An arginine stood out in the site studied here, a charged residue on a strand of mostly nonpolar side chains, next to a helical patch. The target was an antibiotic biosynthesis monooxygenase from an unclassified Mesorhizobium, and the binder was a 119-residue nanobody, numbered sequentially rather than by an antibody scheme. Every structure and binding outcome was computed, and none came from an experiment.

Target sequence: MTQSPAKITAILTPHPGKAADLEALLVAMAPHCRAEPGNLRWDVWRNQANPECYILDELYRDRDAVEAHRGTPHYQDYLARIPSLADRSAFVLEAVSVS

Starting nanobody: QVQLQESGGGLVQAGGSLRLSCAASGFAVGTVYMGWYRQAPGKEREFVAAINPNGNTLYADSVKGRFTISRDNAKNTVYLQMNSLKPEDTAVYYCAAIVLRRGRERTYWGQGTQVTVSS

Co-folded model of the target and the binder:
Amino acid sequence: MTQSPAKITAILTPHPGKAADLEALLVAMAPHCRAEPGNLRWDVWRNQANPECYILDELYRDRDAVEAHRGTPHYQDYLARIPSLADRSAFVLEAVSVS
Amino acid sequence: QVQLQESGGGLVQAGGSLRLSCAASGFAVGTVYMGWYRQAPGKEREFVAAINPNGNTLYADSVKGRFTISRDNAKNTVYLQMNSLKPEDTAVYYCAAIVLRRGRERTYWGQGTQVTVSS
């Protein structure tokens, strides 16, 4: 049985005055995430109209790759720092129709 | 509903100790990231300590060796043992949990408990 790719979408709304610090954290984290063997994509997007919302587009080979990601030092540092920088919501997703 | 309630704050002399508690309901503390954060007047809220579901702990450099995070799954409570307290530890201390509900993961906060360290 072939295991489906695992998708995570995170939405981060920076606290007042924290957008630059949040962006710096995410940009610095990206190369570490992309170097993980099971990572297929880790991209940082920002709302065009008002840069008060950042979107993480994360894709992993399978659920084991997500668990490996969650065990990394860079993920644990990210989780420790995020609550002082932003309101974070993350959605653990399954494919309905993806190309 | 997810609730976090901190207790154990108070006034303590420099060099002293306090133990903070965070009683949780609506989820099991052993299954999620639990953290302590603090905010002094006029300063940013900062990370203090965290415990992951697998039991691994992290500490801010400023408290490492003095503070210990732990949990009691039977009481559904997370603790922060604070030793060798300094005046710069004076802050409101907040418990935080990252909880997945209905496919959405968010941070939940307690109301905070005041810690005041006199010199």

In the starting model, CDR3 lay along the target strand, where binder E105 formed a salt bridge with that arginine, R88. On the helical patch, binder Y33 and I98 covered target L79, binder Y37 and F47 met target A80, and CDR2 rested against target Q76. Each variant was made from and compared with the parent, the best design at that point. All mutations were in the binder.

## Y33V, G103L and E105N

For binding to the target, Y33V, G103L and E105N together were predicted to be highly detrimental. N105 lost the salt bridge to target R88 and the backbone hydrogen bond to A90, while L103 only grazed A90. In CDR1, V33 traded target L79 for Q76 and A80. The whole binder shifted and its R104 left the strand, so no single mutation could be blamed.

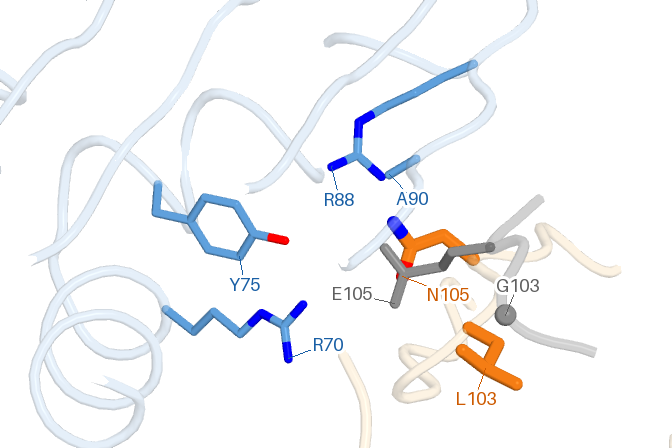
E105N and G103L near target R70, Y75, R88 and A90, with old side chains in gray, new ones in orange and target residues in blue. These views use one predicted model apiece and draw its polar contacts as dashes; the discussion ignores those that don't recur across predictions.

## R104V

Computed for R104V: tighter binding to the target. This CDR3 valine still lay against target F91, and although the arginine's hydrogen bond to target S89 disappeared, binder R106 took it over. A compact nonpolar side chain may have suited the aromatic ring while leaving S89 to its neighbor. This variant became the parent.

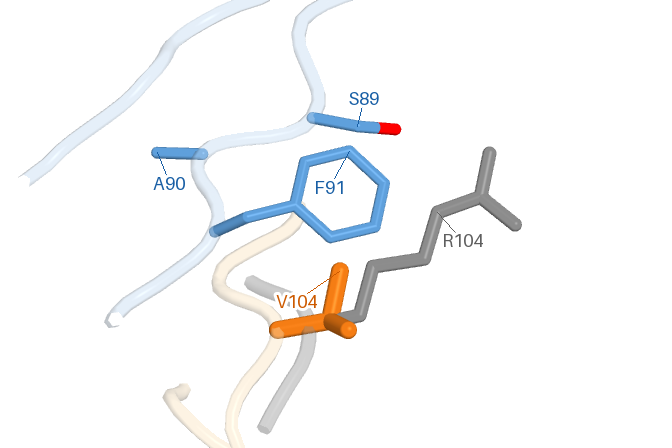
R104V beside target S89, A90 and F91.

## N56L

N56L had essentially no effect on predicted binding. Neither asparagine nor leucine made a lasting contact with the target from this CDR2 position, so the added nonpolar surface apparently had nothing to cover. The parent was retained.

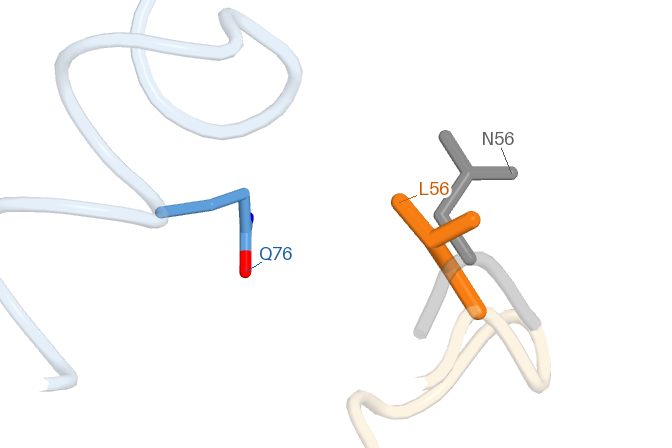
N56L shown with target Q76.

## V104F

V104F likely disfavored complex formation. The phenylalanine touched target S89 as well as F91, but binder R106 lost its hydrogen bond to S89, and binder T107 came away from target P83. The larger ring seemed to gain its contact at the expense of nearby CDR3 residues.

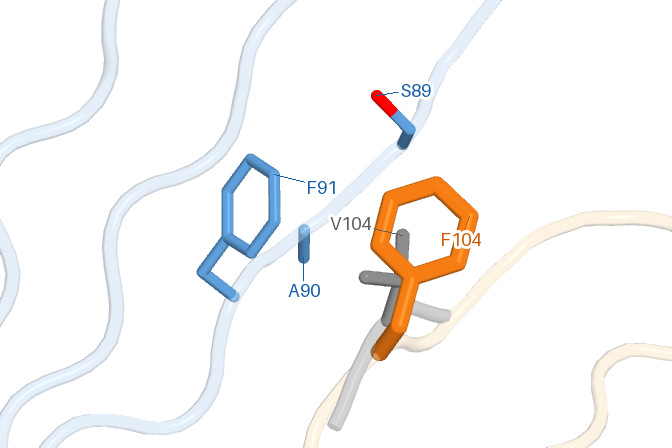
V104F beside target S89, A90 and F91.

## V104W

Following V104W, the modelled complex was less stable. Tryptophan stayed against target F91 and made its own hydrogen bond to S89, while binder R106 lost S89 and binder T107 lost P83. Added packing elsewhere, on target Q76 and A90, did not compensate. With arginine, phenylalanine or tryptophan at 104, the R106 hydrogen bond was absent, which suggested crowding. Valine stayed.

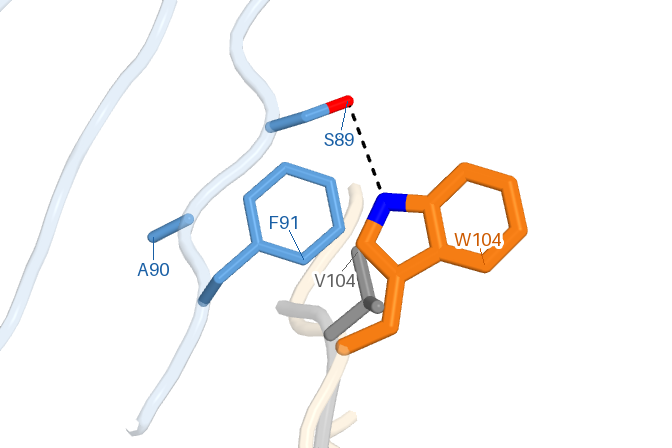
V104W beside target S89, A90 and F91.

## L58H

The L58H variant showed poorer predicted binding. In CDR2, leucine had brushed target Q76, D77 and A80, whereas histidine brushed only Q76. Framework residue Y37 also stopped packing against target A80. Light as its contacts were, leucine may have helped seat the binder on the helix.

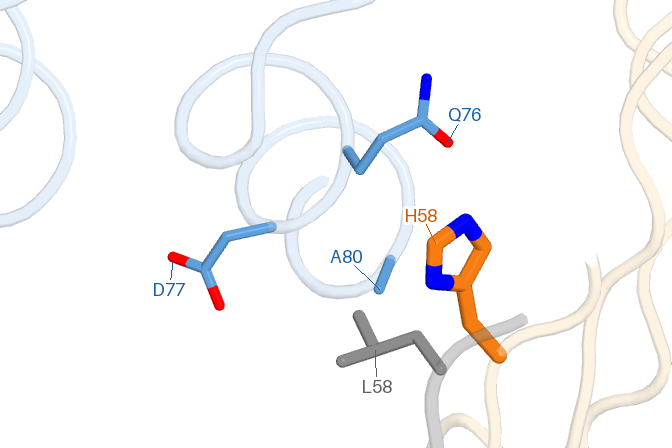
L58H near target Q76, D77 and A80.

## Y33L, I98D and L100W

For predicted binding, the combination of Y33L, I98D and L100W was roughly neutral. L33 kept target L79 and added Q76 and A80. In CDR3, D98 stayed against target L79 and formed a salt bridge with R88, while W100 spread over target A90, F91 and V92. However, binder G103 lost its backbone hydrogen bond to V92. That loss, or the cost of partly burying aspartate, may have cancelled the gains, and the mutations were not kept.

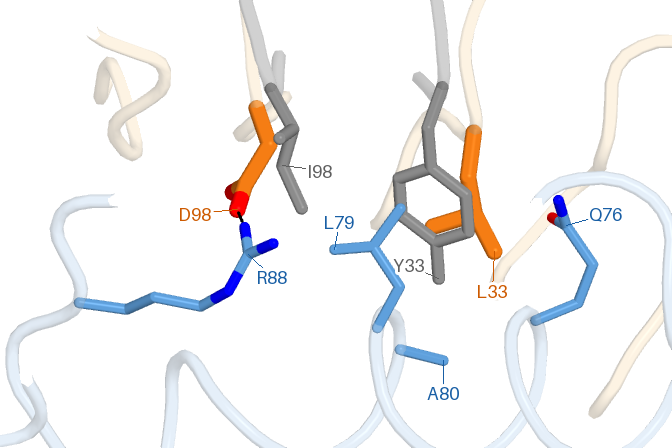
Y33L and I98D with target Q76, L79, A80 and R88.

## Y33G, N52S and R106Y

Computed for Y33G, N52S and R106Y together: much weaker binding. Lacking a side chain, G33 gave up target L79, and Y106 lost the hydrogen bond to target S89 and only skimmed the strand. S52 in CDR2 gained a hydrogen bond to target Q76, but the losses on both helix and strand probably outweighed it.

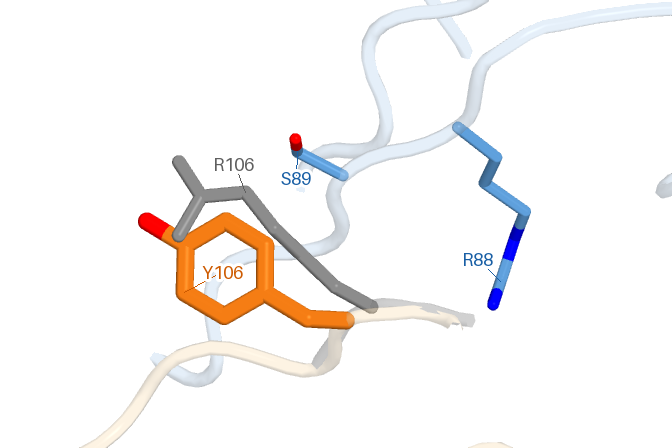
R106Y beside target R88 and S89.

## Y33F, V104I and T107V

Y33F, V104I and T107V had no clear net effect on predicted binding. F33 held target L79 and added A80, I104 stayed on target F91, and V107 stayed on target P83. These conservative mutations preserved the nonpolar contacts, suggesting that the hydroxyls at 33 and 107 mattered little here. The parent was unchanged.

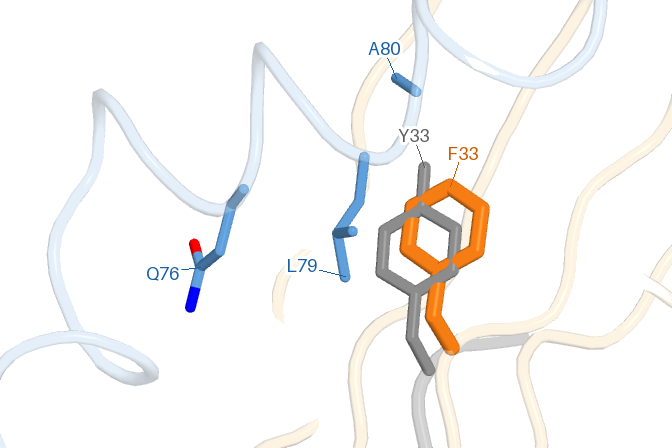
Y33F near target Q76, L79 and A80.

## E105L

E105L likely disfavored complex formation, and by a large margin. Leucine preserved the backbone hydrogen bond to target A90 and packed against that residue, but it could not form the salt bridge to R88. Binder T107 also lost target P83. Leucine apparently offered too little in exchange for the charge pair.

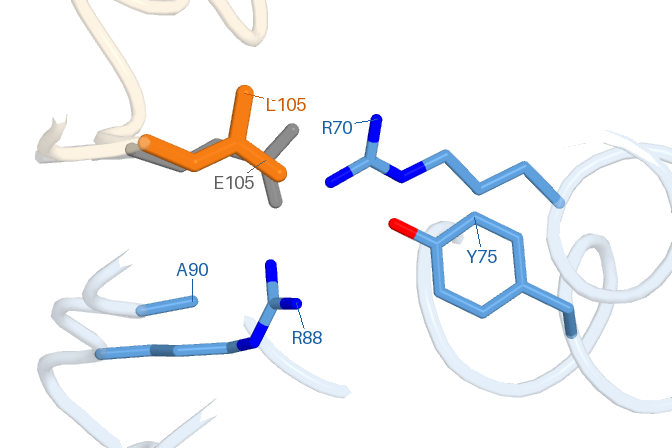
E105L among target R70, Y75, R88 and A90.

## I98A, V104I and T107V

Following I98A, V104I and T107V, the complex was predicted to be less stable. A98 no longer reached target L79, and V107 made only glancing contact with target P83 and R88, while I104 remained on F91. Because V104I and T107V had been tolerated alongside Y33F, the shortened side chain at 98 was the likeliest cause, although it was not tested alone.

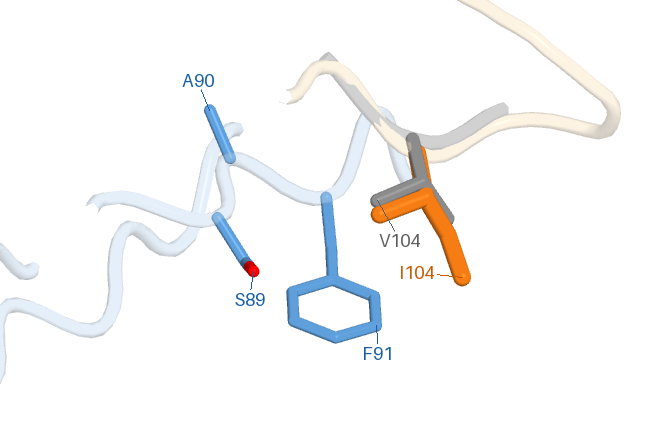
V104I beside target S89, A90 and F91.

## R106Y

The R106Y variant showed poorer binding in the predictions. Tyrosine still leaned on target S89 but made no hydrogen bond to it. On the helical patch, binder Y37 and T107 lost their packing against A80 and P83, respectively. A flexible polar side chain probably reached the serine more easily than a rigid ring did.

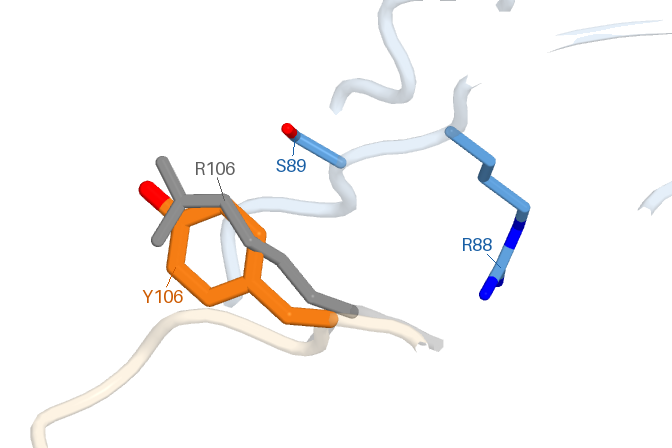
R106Y with target R88 and S89.

## N54D

For binding to the target, N54D was predicted to be beneficial. The CDR2 asparagine had made no consistent contact, whereas aspartate formed a hydrogen bond to target Q76, and binder N52 settled against the same residue. A carboxylate is a good acceptor for a glutamine amide, which could explain the gain. This variant, carrying R104V and N54D, became the parent.

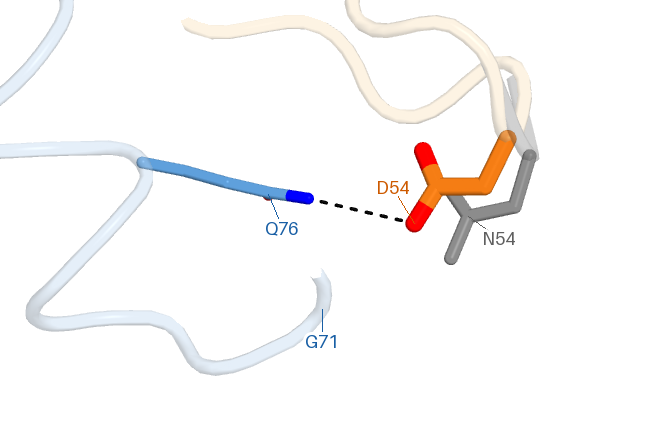
N54D near target G71 and Q76.

## N52H, G103M and T107W

Computed for N52H, G103M and T107W together: weaker binding. M103 kept the backbone bond to target V92 and added packing there, W107 reached target L79 and R88 as well as P83, and binder E105 gained a salt bridge to target R70. Against this, H52 lost the hydrogen bond to target Q76, and binder Y33, R45 and R106 lost contacts with target A80, S84 and S89, respectively. The added bulk may have disturbed the fit elsewhere.

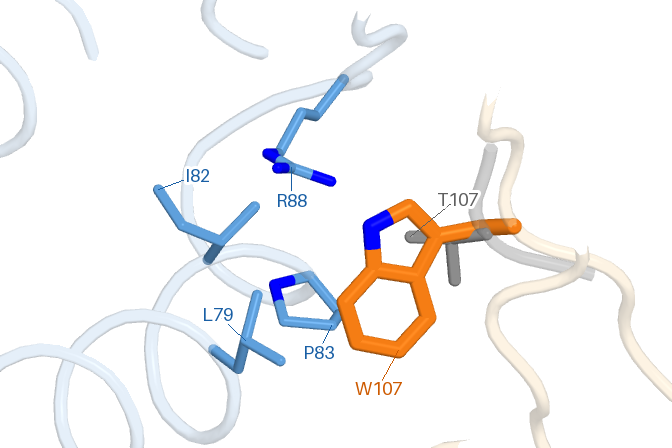
T107W among target L79, I82, P83 and R88.

## L58Y

L58Y was strongly unfavorable for predicted binding. Tyrosine touched target Q76 as leucine had, but binder D54 lost its hydrogen bond to Q76, binder N52 lost its packing there, and binder Y33 left target A80. New bonds from the binder to target L79 and R70 did not make up for this. As with histidine, a ring seemed to fit poorly at 58.

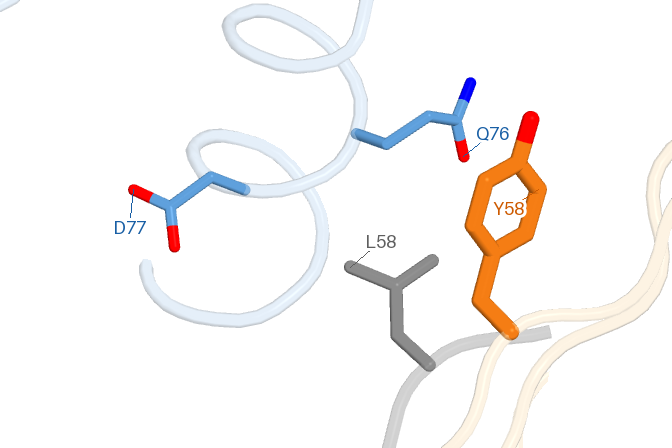
L58Y near target Q76 and D77.

## Y33F, N52Y and E105F

Together, Y33F, N52Y and E105F likely favored complex formation. F33 kept target L79 and A80, while Y52 hydrogen-bonded to the backbone of target Q76 and extended onto L79. F105 gave up the R88 salt bridge but kept the backbone bond to A90 and packed against target R70, A90 and V92. Covering more surface than leucine had, the ring may have offset the lost charge pair, though the gain could also have come from the other mutations. All three were carried forward.

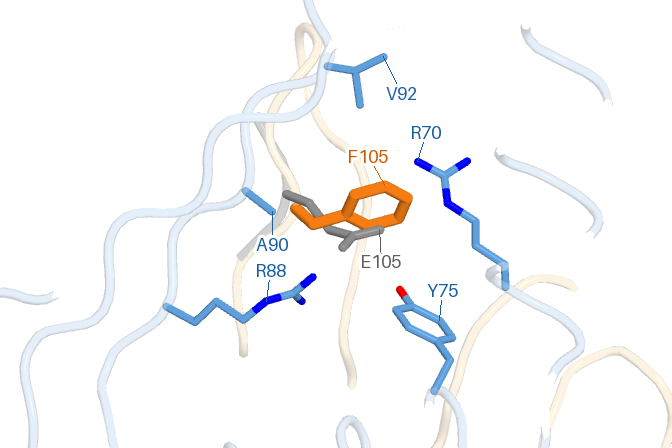
E105F among target R70, Y75, R88, A90 and V92.

## R106Q

The R106Q variant showed essentially unchanged predicted binding. Glutamine reproduced both the hydrogen bond and the packing that arginine made with target S89, suggesting that hydrogen bonding mattered more here than positive charge. The parent kept R106.

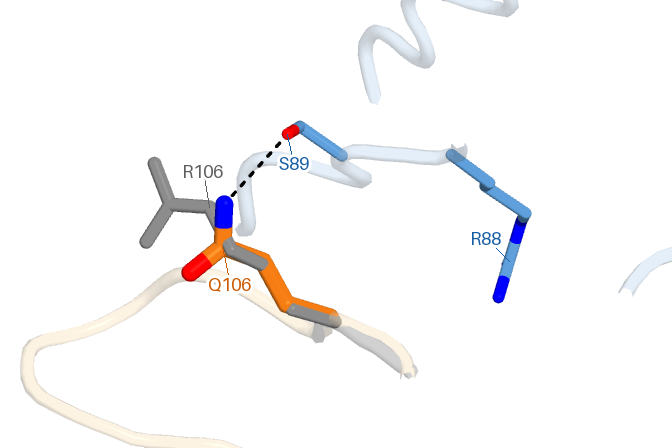
R106Q beside target R88 and S89.

## The best design

The best design carried Y33F, N52Y, N54D, R104V and E105F. It was predicted to bind far better than the start, and its interface was modelled with confidence.

Final nanobody: QVQLQESGGGLVQAGGSLRLSCAASGFAVGTVFMGWYRQAPGKEREFVAAIYPDGNTLYADSVKGRFTISRDNAKNTVYLQMNSLKPEDTAVYYCAAIVLRRGVFRTYWGQGTQVTVSS

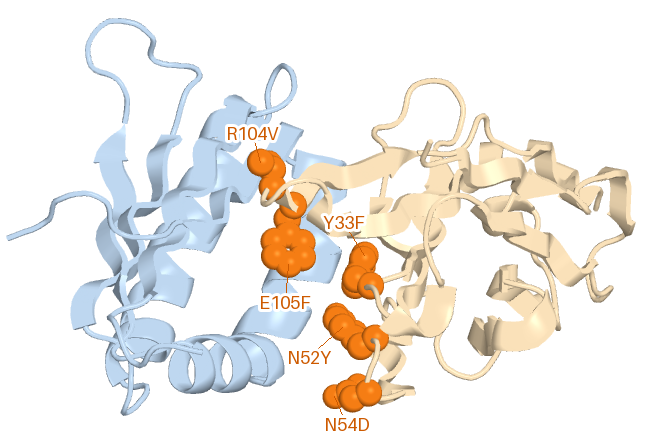
The final complex, with the target in pale blue, the binder in pale orange and side chains that differ from the start as orange spheres.

## What the predictions favored

Along the target strand, the predictions favored a CDR3 whose backbone paired with V92 and A90 through binder positions 103 and 105. They preferred a compact branched residue at 104 against target F91, and a flexible hydrogen-bonding residue, arginine or glutamine, at 106 for target S89. Position 105 was served by glutamate paired with target R88 or, in the company of F33 and Y52, by a broadly packed phenylalanine.

On the helical patch, they favored sizeable nonpolar side chains at binder 33 and 98 over target L79, although aspartate at 98 was tolerated in one combination. Target Q76 was best met by binder Y52 and D54, with leucine kept nearby at 58. Binder Y37, F47, T107 and W109 covered target A80 and P83, and binder E44 paired with target K18.

The binder choices to avoid were large side chains at 104, rings at 58, tyrosine at 106 and leucine at 105. Small residues at 33 or 98 also looked unfavorable, though they were seen only in combinations. Extra contact from a bulkier residue generally did not pay when it cost neighboring residues their hydrogen bonds.